# Tuning a nanobody against a DUF4469 domain

The target, from a DUF4469 domain-containing protein of an Anaerolineales bacterium: MPIYYALFENNLTSDPDDYMAMVQPIGAADLDAIIERMIQQGSTVTKADTVSVLEDYFTTIENMLLEGMNVNTPMANFGTSIKGVFNGRTDSFNASRHQISATISPGTRLRNAIAQRAQPSKQEASKPTPNPLEYIDISSGTRNGILTPGSMGQIVGHRLKFKADDSNQGIFFIAANGTETRVTVIGRNMPADLMFMVPTGLNTGNYILEVRAAFASEDIRKGTLAAKLTVS

The starting binder, a nanobody (VHH): QVQLVESGGGLVQAGGSLRLSCAASGSISSANPMGWYRQAPGKQRELVAAIFDNGTPYYADSVKGRFTLSRDNAKNTVYLQMNSLKPEDTAVYYCNVFTDKPYWGQGTQVTVSS

Modelled complex:
């Protein structure tokens, strides 16, 4: 029963061989899914009784924490903490400066189950591509919606840097009929951040925003913004 | 927070000149793009001139050759020298600086009489 993971470059360092692992879940389960699995595994307790017991469990943990106790279970350890700076020994809790928060950590049974029985399995990461996550129309402040010809635009994302002197790379707006318009005025050209002038000749309509950049040694890859942008 | 102080607007005869200035303060650096937009009554706000973090200037075609943008990085101030003004240049002129989001000044009125 594997725990899948993939490797991604660590962009917080200058070392190109520095990678981070990310677990790739095969799915997600909620409380209802847990209860249904319990019934399928031959529980002798009814679904209604199971829900009732679990609700009592939740409520009891809440009440014990609010009474000032820590709650330690085989699966999880529950507690509270206070955040914020206290100015000297005479200071007191103040809701404008301080916050009480719940805390949770893995219980011993859970830690041991993962440490002893987890079977990691590597998956291949997707080939690196430009990843535009967000477009900002500077004149309106609108995110992921408005495209204003002749104004400044900003793209935020990952792997966005391109060679501006290569006409196959850059920022492209693709009209519904397939016509491509390449951005020619670039102000900021960084891996996480592009700033540029939106071309003046864009007609009314919807556009796909696409970034094209070289990966490694000249291999040009394309990435598109999930949202379409509208020139009114 | 970013604060923008615009100045230099006013009333001028056609063919005249004005110089707009915009001083930016707060959480900014000389690498933040700055520029000028204008909005005439009943029209959308349009870019007039901008200077990017790499020093590249941009001018709208309607003002190219008549307007000159300059930046004093030590003061985080941008200047727009407007020459040969036309009645069509009449608008509220807004300074803009961009950090993690766009910040705008309150605007300064430029009125060019015929």
């Amino acid at each position: 029963m594997p725990i899948y993971y993939a490797l991604f470059e660590n962009n917080l360092t200058s070392d190109p061989d520095d990678y981070m692992a990310m677990v790739q879940p095969i799915g997600a389960a909620d409380l209802d899914a847990i209860i249904e699995r319990m019934i399928q595994q031959g529980s002798t307790v009814t679904k209604a009784d199971t829900v009732s017991v679990l609700e009592d469990y939740f409520t009891t943990i809440e009440n014990m924490l609010l009474e000032g106790m820590n709650v330690n279970t085989p699966m999880a350890n529950f507690g509270t903490s206070i955040k914020g700076v206290f100015n000297g020994r005479t200071d007191s809790f103040n809701a404008s400066r301080h916050q009480i928060s719940a805390t949770i950590s893995p219980g011993t049974r859970l830690r041991n189950a993962i440490a002893q029985r987890a079977q990691p399995s590597k998956q291949e990461a997707s080939k690196p591509t430009p990843n535009p996550l967000e477009y900002i129309d500077i004149s309106s402040g609108t995110r992921n919606g408005i495209l204003t010809p002749g104004s400044m635009g900003q793209i935020v994302g990952h792997r966005l840097k391109f060679k501006a002197d290569d006409s196959n790379q850059g920022i492209f707006f693709i009209a519904a009929n397939g016509t491509e318009t390449r951005v020619t005025v670039i102000g900021r050209n960084m891996p996480a951040d592009l700033m540029f002038m939106v071309p003046t000749g864009l007609n009314t309509g919807n556009y796909i925003l696409e970034v094209r950049a070289a990966f490694a040694s000249e291999d040009i890859r394309k990435g598109t913004l999930a949202a379409k942008l509208t020139v009114s | 927070q970013v604060q923008l102080v615009e100045s230099g607007g006013g009333l001028v005869q056609a063919g005249g000149s004005l110089r707009l200035s915009c001083a930016a303060s707060g959480s900014i650096s000389s690498a933040n793009p700055m520029g000028w937009y204008r909005q005439a009554p009943g029209k959308q706000r349009e870019l007039v001139a901008a200077i990017f973090d790499n020093g590249t200037p941009y001018y709208a075609d309607s003002v190219k050759g008549r307007f000159t943008l300059s930046r004093d990085n030590a003061k985080n101030t941008v200047y727009l020298q407007m020459n040969s003004l036309k009645p069509e240049d009449t608008a509220v002129y807004y300074c803009n600086v961009f950090t993690d989001k766009p910040y705008w000044g309150q605007g300064t009125q430029v009125t060019v009489s015929s």

The site combined strands and loops. The target's strands presented a nonpolar patch of Met152, Met195 and Met197, along with the small Gly187 and the positively charged Arg188. A target loop contributed Ile138, Ser139 and Gly141.

In the starting model, binder Pro33, Leu47, Phe52, Tyr58 and Phe98 lay against the methionines. Target Arg188 formed a backbone hydrogen bond with binder Ala31 and a salt bridge with binder Asp53. Binder Tyr37, Phe98, Pro102 and Trp104 met the loop.

All structures and binding outcomes here came from computation, and none was measured. Residues are numbered sequentially along each chain, not by an antibody scheme. Each mutant was built from, and compared with, the best design so far, called the working design.

## Around Arg188 and the base of CDR3

Tyrosine in place of binder Asp53 reduced predicted binding and was not kept. The aspartate had paired its negative charge with target Arg188, whereas the mutant could not be placed reliably on the target. Lost charge or added bulk might have been responsible.

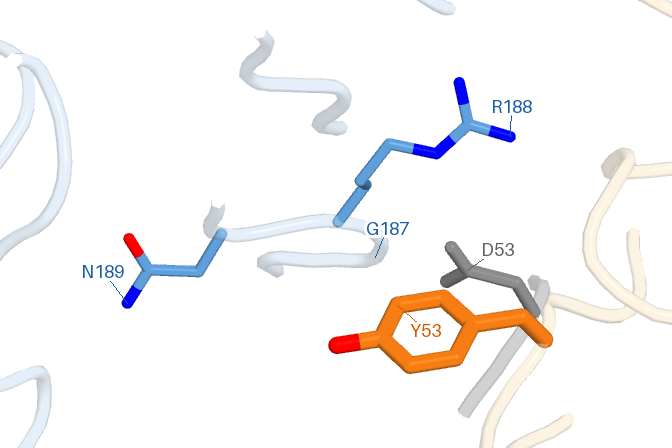
Tyrosine (orange) in place of binder Asp53 (gray), overlaid on the earlier pose, with target Gly187, Arg188 and Asn189 (blue). These views use one predicted model apiece and draw its polar contacts as dashes; the description keeps to bonds found in a majority of the models.

With tyrosine in place of binder Asn96, predicted binding was essentially unchanged, and the starting sequence remained the working design. The asparagine had only grazed target Ile138. The larger ring reached target Met152, and binder Tyr58 picked up target Val185, but the extra contact brought no clear benefit.

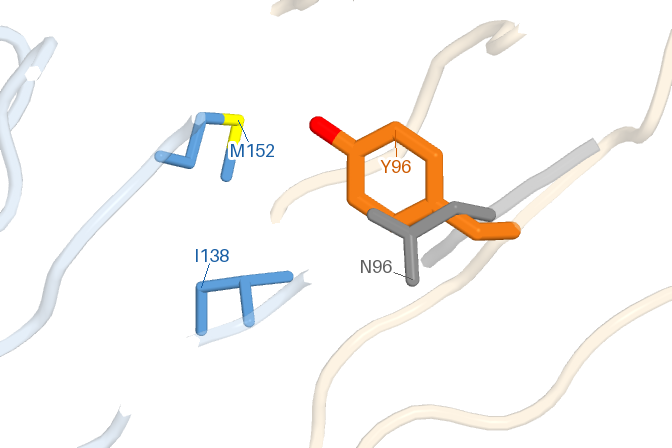
Tyrosine in place of binder Asn96, with target Ile138 and Met152.

Serine in place of binder Ala31 was predicted to stabilize the complex greatly, and this mutant became the working design. Both residues made the same backbone hydrogen bond to target Arg188, so the local contact did not explain the gain. Elsewhere, binder Phe52 gained target Met195, binder Tyr58 gained target Val185, and binder Pro102 gained target Ser139. Binder Leu47 and Phe98 lost target Ser151 and Met195, respectively. The small polar side chain may have shifted how the whole nanobody sat.

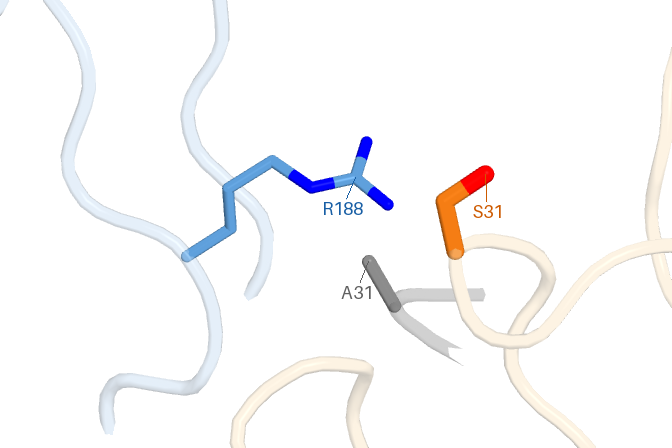
Serine in place of binder Ala31, with target Arg188.

## CDR3, its target loop and the neighboring CDR2

Serine in place of binder Asp53, histidine in place of Phe98 and isoleucine in place of Pro102 together underperformed badly in silico and were discarded. In the working design, Asp53 had paired with target Arg188, Phe98 had rested on target Ile136 and Ile138, and Pro102 had lain along target Ser139, Ser140 and Gly141. The mutant gave no trustworthy binding arrangement. It lacked a charge, a strongly hydrophobic ring and a backbone restraint, and their effects could not be separated.

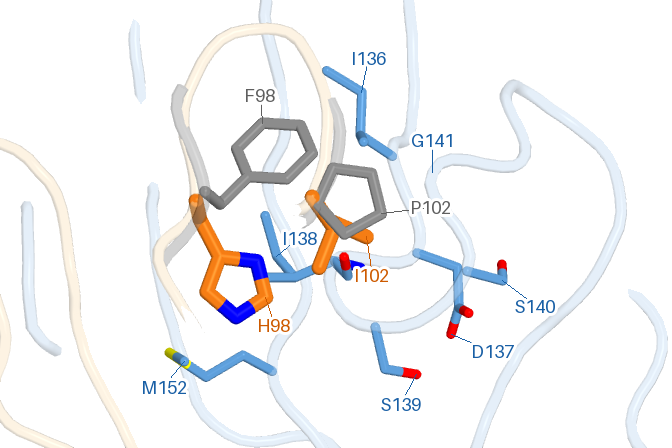
Histidine in place of binder Phe98 and isoleucine in place of Pro102, overlaid on the earlier pose, with target Ile136 through Gly141 and Met152.

Tyrosine in place of binder Phe52, leucine in place of Phe98 and threonine in place of Pro102 sharply reduced predicted binding, so the working design stood. Phe52 had nestled among target Met152, Gly187, Met195, Phe196 and Met197, where a hydroxyl could be costly to bury. The other mutations might equally have loosened CDR3 from the target's isoleucines and loop. The mutant's placement was too uncertain to tell.

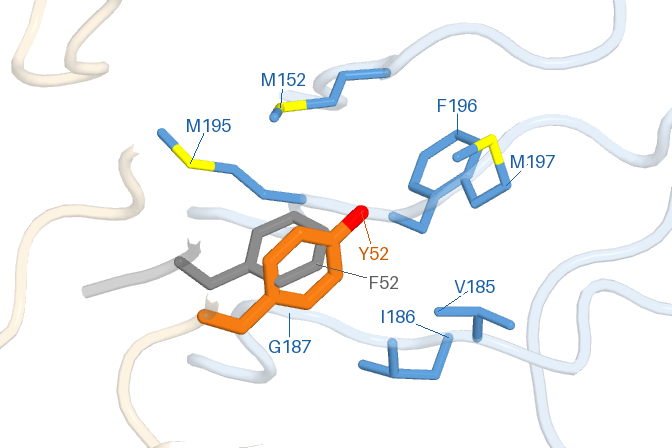
Tyrosine in place of binder Phe52, with target residues including Met152, Gly187, Met195, Phe196 and Met197.

Arginine in place of binder Lys101 left predicted binding about the same and was not adopted. Neither side chain made lasting contact with the target, and the positive charge was preserved, which probably made the swap inconsequential.

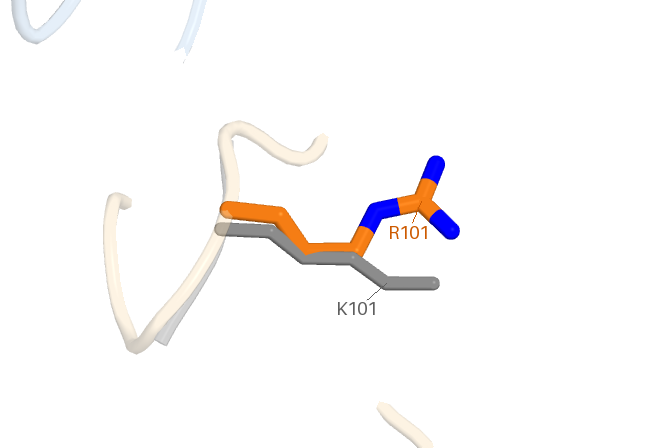
Arginine in place of binder Lys101, with no target residue near enough to draw.

Tryptophan in place of binder Phe98 was predicted to destabilize the complex, so phenylalanine stayed. The larger ring retained target Ile136 and Ile138, reached target Gly141 and formed a hydrogen bond with target Gln154. These additions did not account for the decline, although fitting the bulkier ring may have carried a cost.

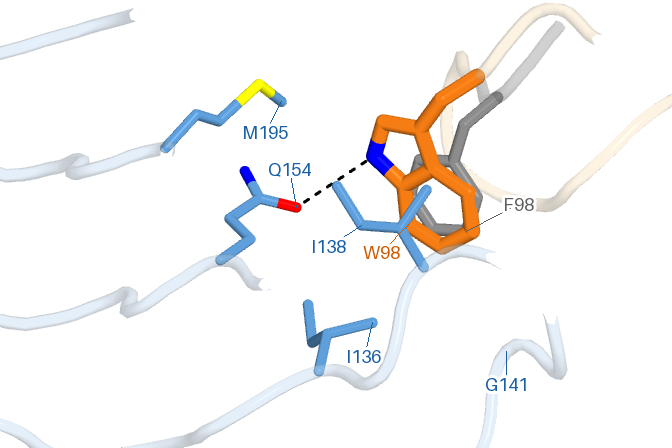
Tryptophan in place of binder Phe98, with target Ile136, Ile138, Gly141, Gln154 and Met195.

## The Val185 edge and the flanks of CDR3

The mutant with valine in place of binder Thr56, isoleucine in place of Tyr58 and glycine in place of Asp100 outperformed the working design in silico and replaced it. Position 56 had no persistent target contact before or after. Ile58 kept the tyrosine's contact with target Val185 but traded target Met197 for Gly187. Gly100 only brushed target Arg143, with which the aspartate had made a backbone hydrogen bond.

The framework also shifted: binder Tyr37 settled against target Ser151, and binder Leu47 gained target Met152 and a hydrogen bond between its backbone and that of target Gly150. Binder Pro33 lost target Met152, and binder Phe52 lost target Met197. A compact hydrophobe at position 58 plausibly suited this nonpolar edge, but no single mutation could be credited.

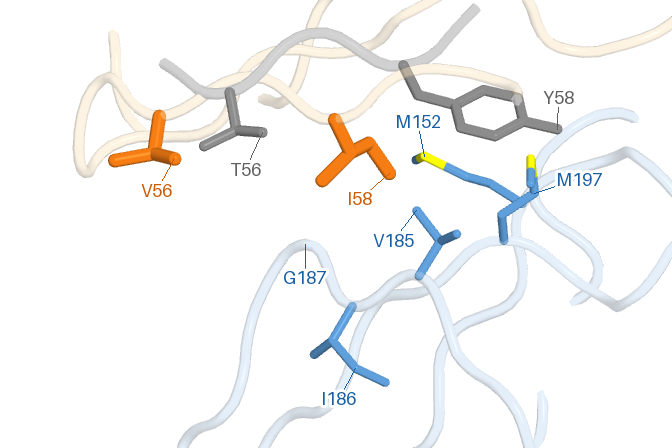
Isoleucine in place of binder Tyr58 and valine in place of Thr56, with target Met152, Val185, Ile186, Gly187 and Met197.

Asparagine in place of binder Ile58, valine in place of Asn96 and lysine in place of Pro102 were predicted to destabilize the complex severely and were dropped. No dependable model of the complex emerged. Asn96 had been marginal, so likelier causes were a polar amide where Ile58 had met target Val185 and Gly187, or a long charged chain where proline had fitted the target loop.

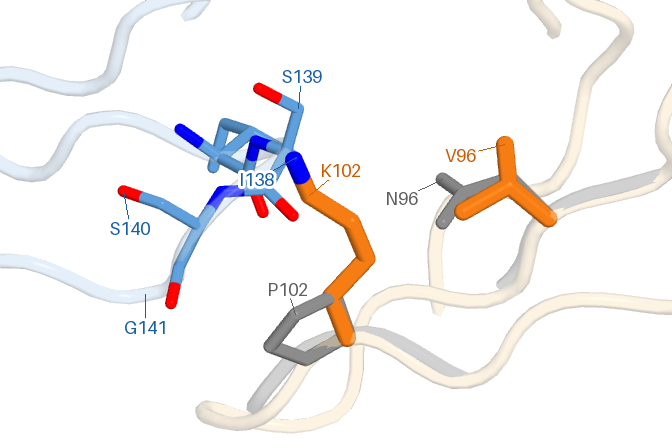
Lysine in place of binder Pro102 and valine in place of Asn96, overlaid on the earlier pose, with target Ile138 through Gly141.

Aspartate in place of binder Thr99 left predicted binding effectively unchanged, and the working design stayed as it was. Neither residue engaged the target consistently, so the new charge presumably had little to act on.

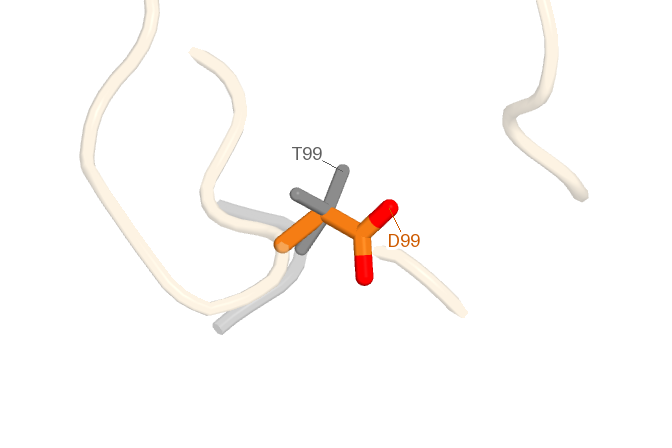
Aspartate in place of binder Thr99, with the old binder overlaid on the new pose and no target residue within drawing distance.

## CDR1 and Arg188

Histidine in place of binder Ser31, alanine in place of Pro57 and aspartate in place of Thr99 improved predicted binding, and all three entered the working design. His31 preserved the backbone hydrogen bond to target Arg188, added further hydrogen bonding and laid its ring against the arginine. Binder Phe52 also reached that arginine, while binder Ile58 lost target Gly187.

Positions 57 and 99 remained without stable target contacts, and Asp99 alone had been neutral. Histidine was therefore a plausible contributor, but removing the proline could also have relaxed CDR2.

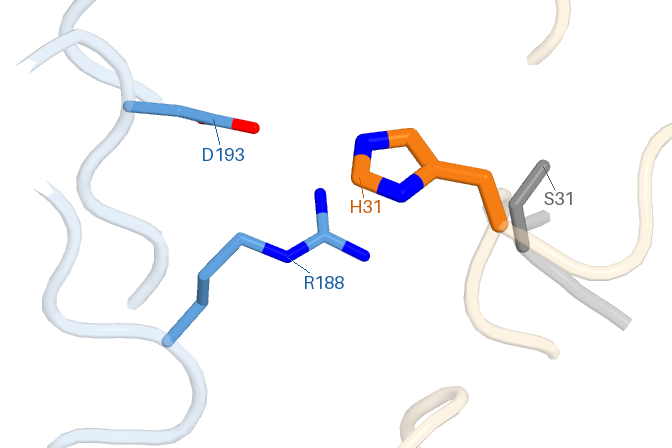
Histidine in place of binder Ser31, with target Arg188 and Asp193.

With serine in place of binder His31, aspartate in place of Asn32 and leucine in place of Ile58, predicted binding was greatly reduced, and the mutant was set aside. Ser31 kept only the backbone hydrogen bond to target Arg188. Leu58 merely skimmed target Met152, Val185, Ile186 and Gly187, whereas isoleucine had sat against the valine. Position 32 stayed out of regular contact but acquired a charge. Since serine had served well earlier, its return seemed unlikely to be the whole explanation.

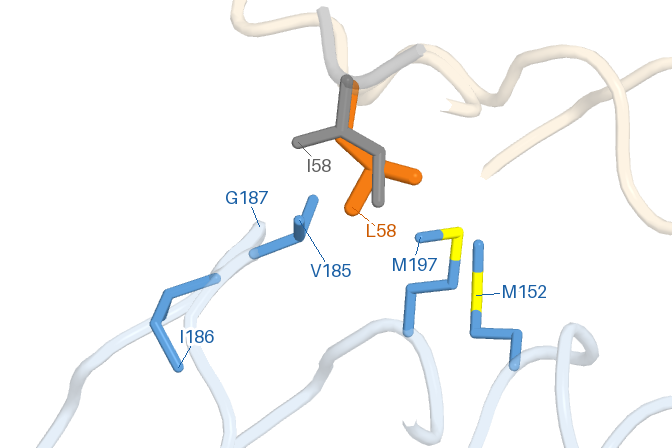
Leucine in place of binder Ile58, with target Met152, Val185, Ile186, Gly187 and Met197.

## CDR2 over the methionine patch

Valine in place of binder Ala50 was predicted to stabilize the complex and was carried forward. Like alanine, it made only glancing contact with target Met152. However, binder Ile58 now spread onto target Met152, Gly187 and Met197, suggesting that the added bulk helped indirectly.

The gain came despite losses. Binder His31 no longer lay against target Arg188, binder Asp53 lost its salt bridge to that arginine, and binder Leu47 lost its hydrogen bond to target Gly150. The salt bridge thus appeared dispensable in this design.

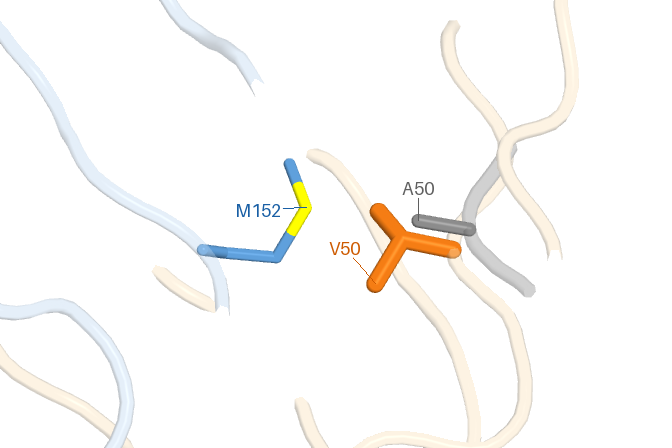
Valine in place of binder Ala50, with target Met152.

The mutant with histidine in place of binder Phe52 underperformed by a wide margin in silico and was rejected. Phenylalanine had contacted target Met152, Gly187, Arg188 and Met195, while the mutant found no convincing position on the target. A smaller, more polar ring probably matched this largely nonpolar surface poorly.

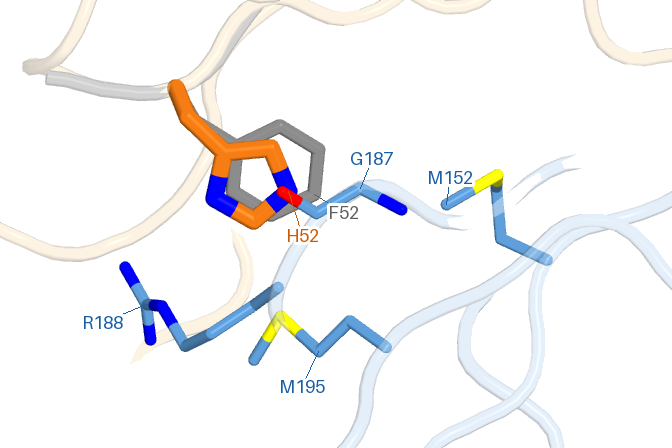
Histidine in place of binder Phe52, overlaid on the earlier pose, with target Met152, Gly187, Arg188 and Met195.

## The interface as a whole

The best design overall was the one that introduced Val50. It also carried His31, Val56, Ala57, Ile58, Asp99 and Gly100. It far outperformed the starting nanobody in silico, and its interface was modelled with confidence.

Its sequence: QVQLVESGGGLVQAGGSLRLSCAASGSISSHNPMGWYRQAPGKQRELVAVIFDNGVAIYADSVKGRFTLSRDNAKNTVYLQMNSLKPEDTAVYYCNVFDGKPYWGQGTQVTVSS

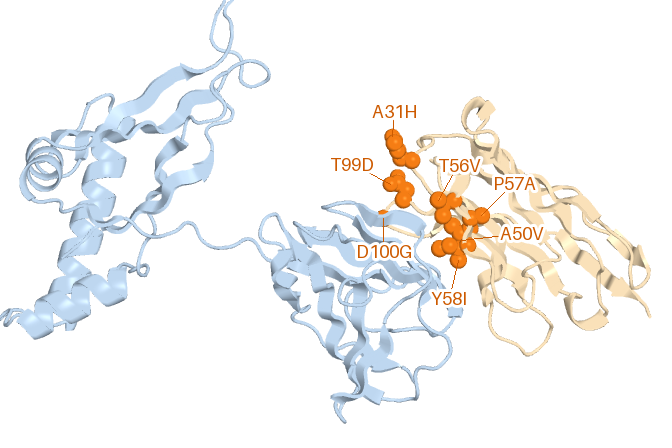
The final complex, with the target pale blue, the binder pale orange and side chains that differ from the start as orange spheres.

The predictions favored hydrophobic cover for the target's methionine patch and Val185. The binder supplied it through Phe52, Pro33, Leu47 and the branched Ile58, apparently supported by Val50. Toward the target's isoleucines and adjoining loop, they favored keeping the binder's nonpolar Phe98 and rigid Pro102, with the unmutated framework aromatics Tyr37 and Trp104 against target Ser139. At target Arg188, they favored a polar residue, serine or histidine, at binder position 31, with its backbone hydrogen bond intact.

The clearest binder mutations to avoid were histidine at 52, tyrosine at 53 and tryptophan at 98, each of which reduced predicted binding on its own. Tyrosine at 52, asparagine or leucine at 58, and replacements for Pro102 were suspect but were tried only in combinations. Overall, the predictions favored a snug nonpolar fit over simply adding contacts.